The target is VacJ from Motiliproteus: MKLINRTAVSVLPKQPYVDWVNQLDSSLTGLDRPMTLLDQLKEGRIYLLAERERVEEVQVLLEDGWMNIFKNELGAWDEFEDDWPKPLTRELFDCWFEVAAQVLVFDLHSEPLMVAELDDC

The starting antibody Fv, with heavy and light chains each numbered sequentially: VH: DVQLVESGGGLVQPGGSRKLSCSASGFFFSVYEMHWVRQAPEKGLEWVAYISHSSVFIYYADTVKGRFTISRDDPKNTLFLQMTSLRSEDTAMYYCVRGSTYEHGPGFAFWGQGTTLTVSS VL: DIVMTQATSSVPVTPGESVSISCRSSKSLEKKSLSKRVYWFLQRPGQSPQLLIYRASERFSGVPDRFSGSGSGTAFTLTISRLEAEDVGVYYCMQTNRFSATFGAGTKLELK

Here is the predicted structure of the unmutated complex.
């Protein structure tokens, strides 16, 4: 069992994000039915941020990362920003996503963590 | 280096079944969307199927819907195409194709060499 | 569904010339993102398709600058300047949404 020197942040979509996806042009999305909140929760993401001692520090920690998280979630469905909400604000982010942070992250797997750069990040 | 190696083709009777495999290496398979694309002899390219990284979203071309099943085994870095009720028009070279990862980088940049399926009496 | 039409099936070519290959979508792409989801591939004899252009005009890594893509709305063009003998093969355009893809029928470049 190993500790990871990061804060883990789970970003869970709320209904406004799902509603926004369902309003996108189906020629862009390819959806053949309305997406559900459950569909999005099954493809949830964890973001690793700088190490912090206390969960109460999450808002400070998120000040450095919320914009990148928001852009990543919007870009998953509307890469070229045709229908992104404007402007992108922290208030809007908090309305569209539920954030849960944990400051103790354990690695139970025996093999070391591996890292790769994503193309065009 | 990214490699995709298809297998499982060959000669099959009409109405028969066959499972194609694609072995992936050189990248983190579990975070990529994947596709099957086919090409009948002396014909153009036809997209066949898509699977998201979590398998939550799965889509098929109308020509194969109900007969083909795409799946993935991420621990084994393997993509599958289970085909049933095969017809002569399913005779083609089948390509395993890497999609994008969360809309980062271009999909369809990496193709296997293909495996040939022949459906004939 | 969107249909991608390559009206010309074959073009005889000579090394050193400039060649343009056309692709037309059946639906006007009113949003920029739809018109930018166009790809071009080269398939040489006996080989898998090779990505040349994505986002209508962006060259994939390692693709020579003699290949260029352009277009918007319903009309898209791949241009090859100073064509080389190794550029012969079948060229496909493709349009995608998030999940699926639609290929044109292909345009074959053949040496005269």
């Amino acid at each position: 069992m190993k500790l990871i020197n990061r804060t883990a942040v789970s970003v869970l979509p709320k209904q406004p994000y799902v509603d926004w996806v369902n309003q996108l042009d189906s020629s862009l999305t390819g959806l053949d039915r309305p997406m559900t909140l459950l569909d999005q929760l099954k493809e949830g993401r964890i973001y690793l941020l700088a190490e912090r001692e206390r969960v109460e520090e999450v808002q400070v920690l998120l000040e450095d990362g919320w914009m990148n998280i928001f852009k990543n979630e919007l870009g998953a469905w509307d890469e070229f920003e045709d229908d992104w909400p404007k402007p992108l604000t922290r208030e809007l982010f908090d309305c569209w996503f539920e954030v849960a942070a944990q400051v103790l992250v354990f690695d139970l797997h025996s093999e070391p963590l591996m890292v790769a750069e994503l193309d065009d990040c | 280096d990214v490699q995709l190696v298809e297998s499982g083709g060959g000669l099959v009777q009409p109405g028969g079944s066959r499972k194609l495999s694609c072995s992936a290496s050189g990248f983190f398979f579990s975070v990529y969307e994947m596709h099957w694309v086919r090409q009948a002899p002396e014909k153009g390219l036809e997209w066949v199927a898509y699977i998201s990284h979590s398998s939550v979203f799965i889509y098929y071309a109308d020509t194969v819907k109900g007969r083909f099943t795409i799946s993935r085994d991420d621990p084994k870095n393997t993509l599958f195409l289970q085909m049933t009720s095969l017809r002569s028009e399913d005779t083609a070279m089948y390509y395993c194709v890497r999609g994008s990862t969360y809309e980062h980088g271009p999909g369809f940049a990496f193709w296997g060499q293909g495996t040939t399926l022949t459906v004939s009496s | 569904d969107i249909v991608m039409t390559q009206a010309t099936s074959s073009v005889p070519v000579t090394p050193g010339e400039s060649v343009s290959i056309s692709c037309r979508s059946s639906k006007s792409l009113e949003k920029k993102s739809l018109s930018k989801r166009v790809y071009w591939f080269l398939q040489r004899p006996g080989q898998s398709p090779q990505l040349l252009i994505y986002r209508a005009s962006e060259r994939f890594s390692g693709v020579p600058d003699r290949f260029s893509g352009s277009g918007s709305g319903t009309a898209f063009t791949l241009t090859i300047s100073r064509l080389e003998a190794e550029d012969v093969g079948v060229y496909y355009c493709m349009q995608t949404n998030r999940f699926s893809a639609t290929f044109g029928a292909g345009t074959k470049l053949e040496l005269k």

Every structure and every effect on binding here is computed rather than measured, reflecting how a structure prediction model judges the interface.

Variant 1. Heavy S54 hydrogen-bonds to target E43, and light N97 rests against target L28 and G30. What do heavy S54→D and light N97→R do?

Result: Computed binding goes down, so the starting design stays. Heavy D54 puts a negative charge beside target E43, a likely repulsion, and heavy S52 also loses its bond to that glutamate. Light R97 shifts to target S27.

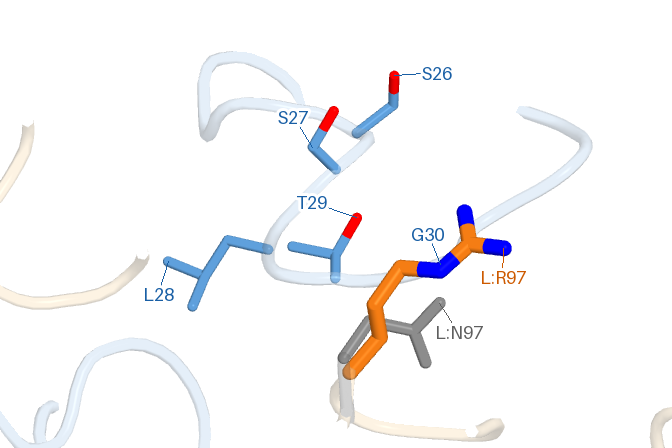
Light N97→R near target S27, L28 and G30, with the old side chain gray, the new one orange and the target blue. In every panel, a dashed line is a polar contact in that particular model; the description keeps to bonds found in a majority of the models.

Variant 2. Heavy E103 touches target A76 and lies near the like-charged E79, while light F99 contacts target T29, G30, L31 and W77. How do heavy E103→I and light F99→Y fare?

Result: The ranking is about the same, and neither is kept. Heavy I103 meets target G75 and A76, but light Y99 retains only target W77. Relief of repulsion may offset the lost packing.

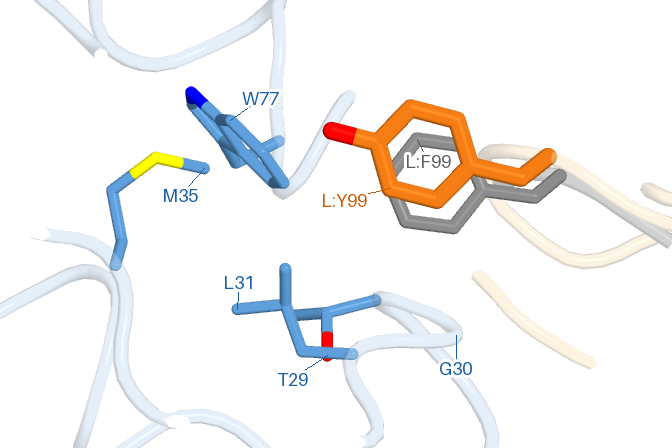
Light F99→Y beside target T29, G30, L31 and W77.

Variant 3. In CDR-H3, heavy S100 has no steady contact, Y102 leans on target R45, and H104 hydrogen-bonds to target N72. What follows from heavy S100→P, Y102→G and H104→R?

Result: The predicted effect is positive, making this the best design so far. Heavy R104 bonds to the backbone of target N72 and reaches G75, while heavy G102 only grazes target R45. Proline and glycine may reshape the loop, but no single mutation can be credited.

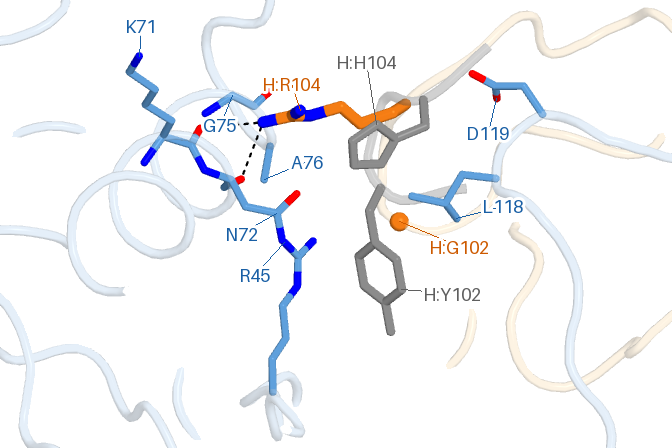
Heavy H104→R and Y102→G near target R45, N72 and G75.

Variant 4. Heavy F28 touches target M114, and heavy F57 lies against target M35, D39, E43 and W77. Light S33 hydrogen-bonds to target D78 and D82. What happens with heavy F28→Y, heavy F57→L and light S33→R?

Result: This ranks far lower than variant 3. Heavy Y28 keeps its contact, but heavy L57 reaches only target M35, and light R33 trades its bonds for contact with target F80. Losing either the broad ring or the small hydroxyl side chain could be costly.

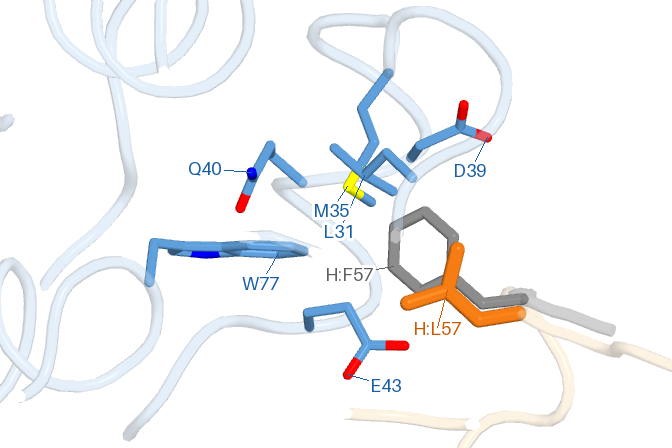
Heavy F57→L among target M35, D39, E43 and W77.

Variant 5. Heavy E103 contacts target A76, heavy R104 meets target N72 and G75, and light N97 lines target L28 to G30. What about heavy E103→F, heavy R104→H and light N97→L?

Result: The set is predicted to destabilize the complex. Heavy F103 gains packing and heavy H104 bonds to target N72, but light L97 only skims target S27 and L28. That looser CDR-L3 fit may outweigh the gains.

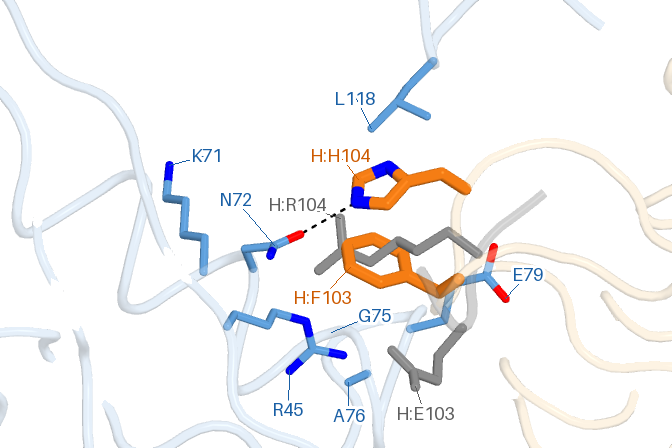
Heavy E103→F and R104→H near target N72, G75, A76 and E79.

Variant 6. Light R55 forms a salt bridge with target E79 and touches F80. Heavy F57 covers the target's M35 and W77 patch, and light S33 bonds to target D78 and D82. How do heavy F57→N, light S33→P and light R55→K compare?

Result: Computed binding goes down sharply, and the antibody cannot be placed reliably. Losing the aromatic ring and serine's hydrogen-bond donors is a plausible cause.

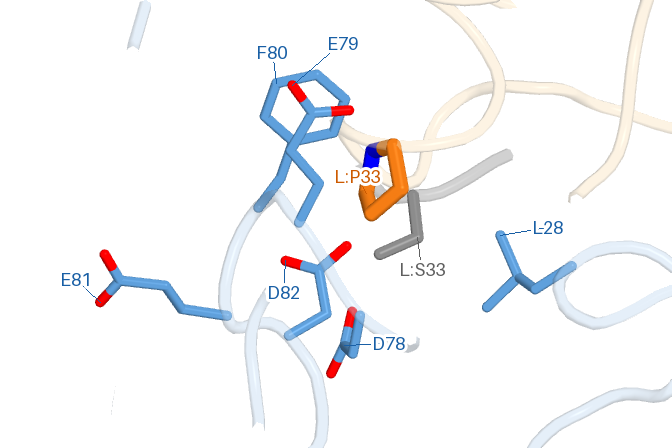
Light S33→P near target D78, F80 and D82.

Variant 7. Light K36 touches target F80. Light R98 bonds to the backbones of target L28 and A76 and contacts T29 and W77. What do light K36→N and R98→K change?

Result: The variant ranks lower. Light K98 preserves those contacts, while light N36 moves to target D82. Leaving target F80 may matter, as may heavy-chain contacts lost elsewhere.

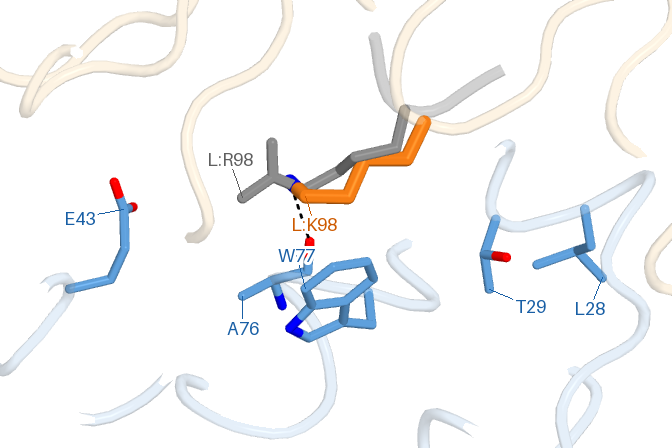
Light R98→K among target L28, T29, A76 and W77.

Variant 8. Heavy R98 grazes target C121, light K27 pairs with target D25 and bonds to S27, and light F99 spans target T29 to L31 and W77. What comes of heavy R98→N, light K27→N and light F99→H?

Result: The predicted effect is negative. Neither asparagine holds a contact. Light H99 keeps target W77 and bonds to the T29 backbone, perhaps too little to replace the lost packing and salt bridge.

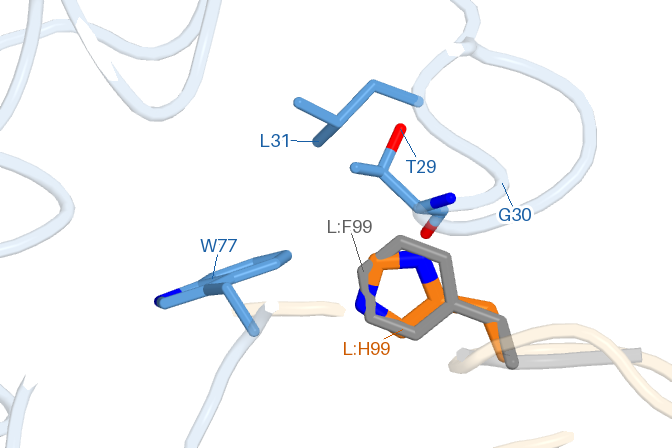
Light F99→H beside target T29, G30, L31 and W77.

Variant 9. Heavy F28 touches target M114, heavy V56 contacts target D39, K42 and E43, and heavy G105 brushes target D119. Where do heavy F28→L, V56→M and G105→R rank?

Result: Lower than variant 3. Heavy M56 keeps its partners and heavy R105 bonds to the target E117 backbone, but heavy L28 disengages. That loss or the added bulk could be responsible.

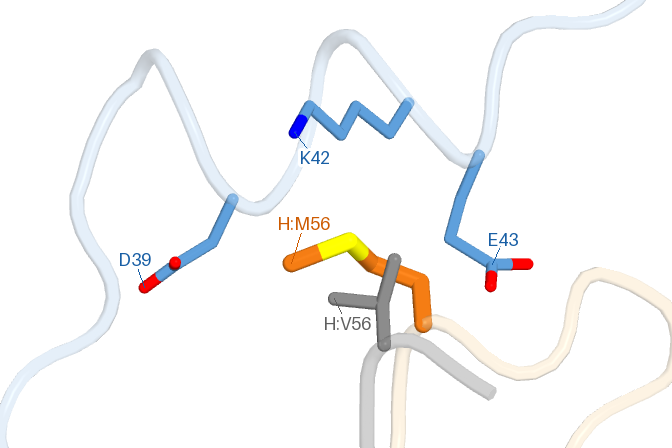
Heavy V56→M beside target D39, K42 and E43.

Variant 10. Light K32 touches target F80 and bonds through its backbone to target D82. Heavy F28 meets target M114, and heavy S54 bonds to target E43. What is the effect of heavy F28→M, heavy S54→A and light K32→D?

Result: Computed binding goes down. Heavy M28 keeps its contact, and heavy A54 bonds to target E43 through its own backbone. Light D32 loses target F80 and sits near D82, which probably repels it.

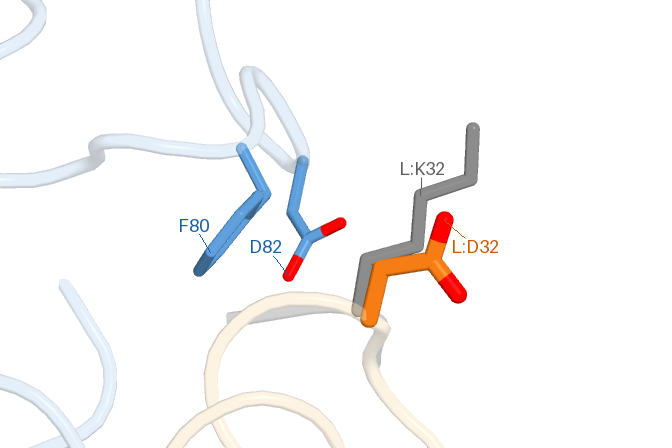
Light K32→D beside target F80 and D82.

Variant 11. Heavy F28 contacts target M114, heavy R104 holds target N72, and light F99 covers target T29 to L31 and W77. How does the complex respond to heavy F28→Q, heavy R104→Q and light F99→S?

Result: They are predicted to destabilize it greatly, leaving no dependable arrangement to inspect. Replacing two aromatic rings with polar groups may remove too much packing.

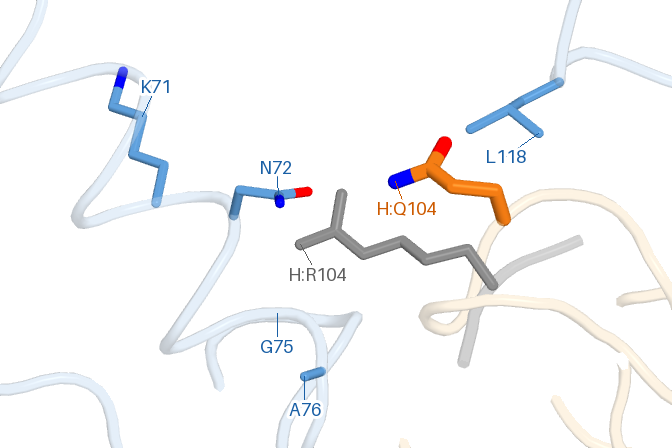
Heavy R104→Q near target N72, G75 and L118.

Variant 12. Heavy R104 contacts target N72 and G75, whereas light S35 and T96 have no steady partners. What about heavy R104→H, light S35→I and light T96→S?

Result: Computed binding is essentially unchanged, and variant 3 stays. Heavy H104 bonds to target N72 and touches L118, while both light positions remain unengaged. This suggests that arginine was not essential to the gain in variant 3.

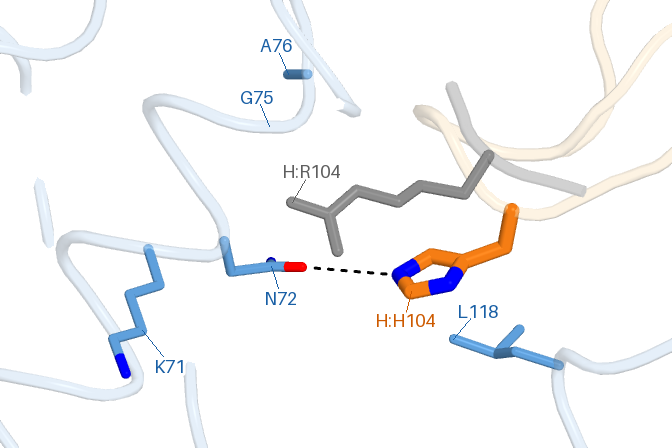
Heavy R104→H near target N72, G75 and L118.

Variant 13. Heavy S52 bonds to target E43, and heavy R104 to the target N72 backbone. What do heavy S52→Q and R104→E bring?

Result: The pair ranks lower. Heavy Q52 keeps its bond, though neighboring residues lose packing against target E43. Heavy E104 leaves target N72 and only grazes E79, suggesting that an acid suits this acidic region poorly.

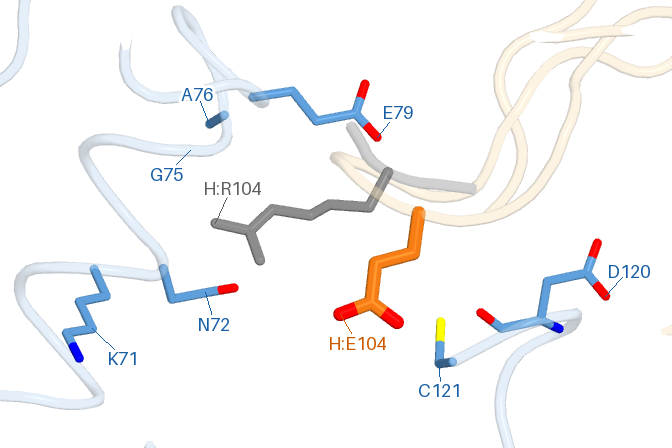
Heavy R104→E near target N72, G75 and E79.

Variant 14. Heavy S52 bonds to target E43, light L34 rests on target S27 and L28, and light F99 spans target T29 to L31 and W77. How do heavy S52→T, light L34→M and light F99→T fare?

Result: The predicted effect is strongly negative. Heavy T52 retains its bond, but light M34 makes only glancing contact and light T99 just bonds to the target G30 backbone. Lost light-chain packing is the likely cause.

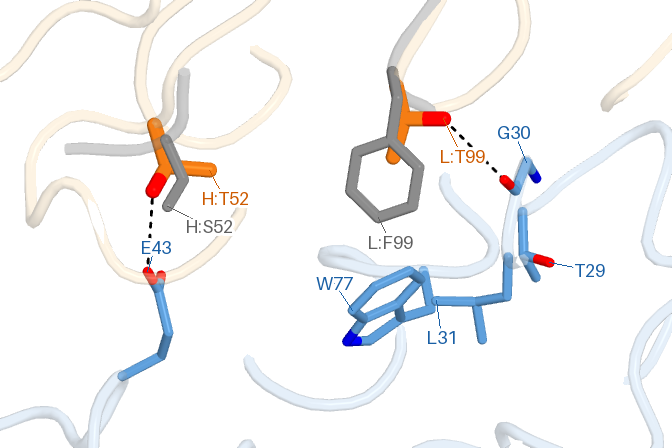
Light F99→T and heavy S52→T with target G30, E43 and W77.

Variant 15. Heavy E33 has no steady target contact, and heavy T101 brushes target L118. What follows from heavy E33→D and T101→V?

Result: Computed binding goes up, and both are kept. Their own contacts are unchanged and do not explain the gain. Elsewhere, light R98 leaves target T29 and gains a salt bridge to E43, and light S33 bonds to the target F80 backbone, suggesting an indirect adjustment.

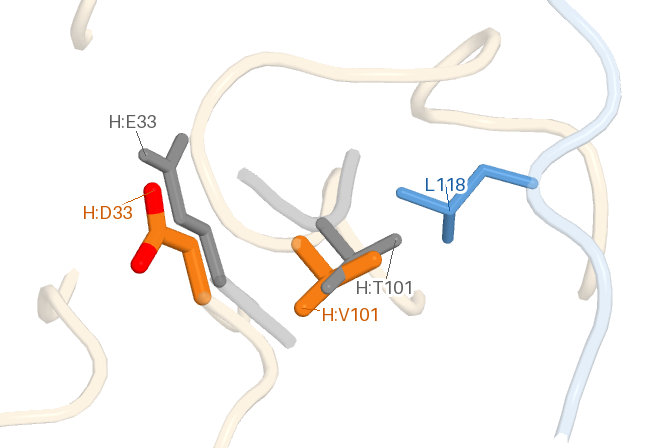
Heavy T101→V and E33→D with target L118.

The best design overall is variant 15, which ranks far higher than the start and carries heavy E33→D, S100→P, T101→V, Y102→G and H104→R: VH: DVQLVESGGGLVQPGGSRKLSCSASGFFFSVYDMHWVRQAPEKGLEWVAYISHSSVFIYYADTVKGRFTISRDDPKNTLFLQMTSLRSEDTAMYYCVRGPVGERGPGFAFWGQGTTLTVSS VL: DIVMTQATSSVPVTPGESVSISCRSSKSLEKKSLSKRVYWFLQRPGQSPQLLIYRASERFSGVPDRFSGSGSGTAFTLTISRLEAEDVGVYYCMQTNRFSATFGAGTKLELK

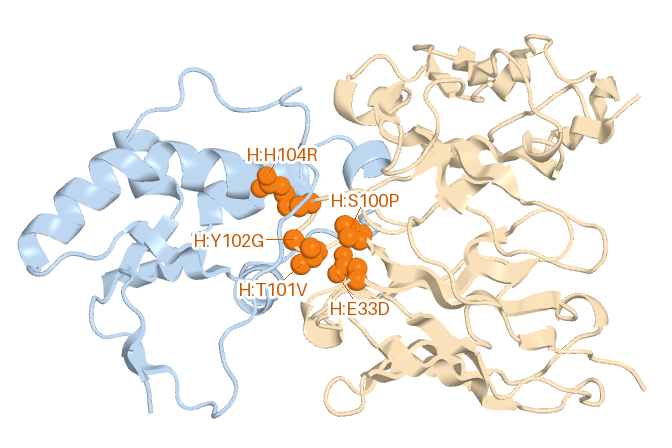
The final complex, with the target pale blue, the binder pale orange and side chains that differ from the start as orange spheres.

The predictions favor hydrogen-bond donors and positive charges facing this target's acids: small serines at heavy 52 and 54 for target E43, serine at light 33 for target D78 and D82, and light K31, R55 and R98 for target D83, E79 and E43, respectively. They also favor aromatic rings at heavy 57 and light 99 around target W77, light L34 and N97 against target L28, and arginine or histidine at heavy 104 for target N72.

Because mutations come in groups, each preference is an inference. The predicted gains come from changes to CDR-H3 and heavy 33 that leave the CDR-H2 and light-chain residues intact. The predictions disfavor acids at heavy 54, heavy 104 or light 32, and smaller side chains in place of heavy F57 or light F99.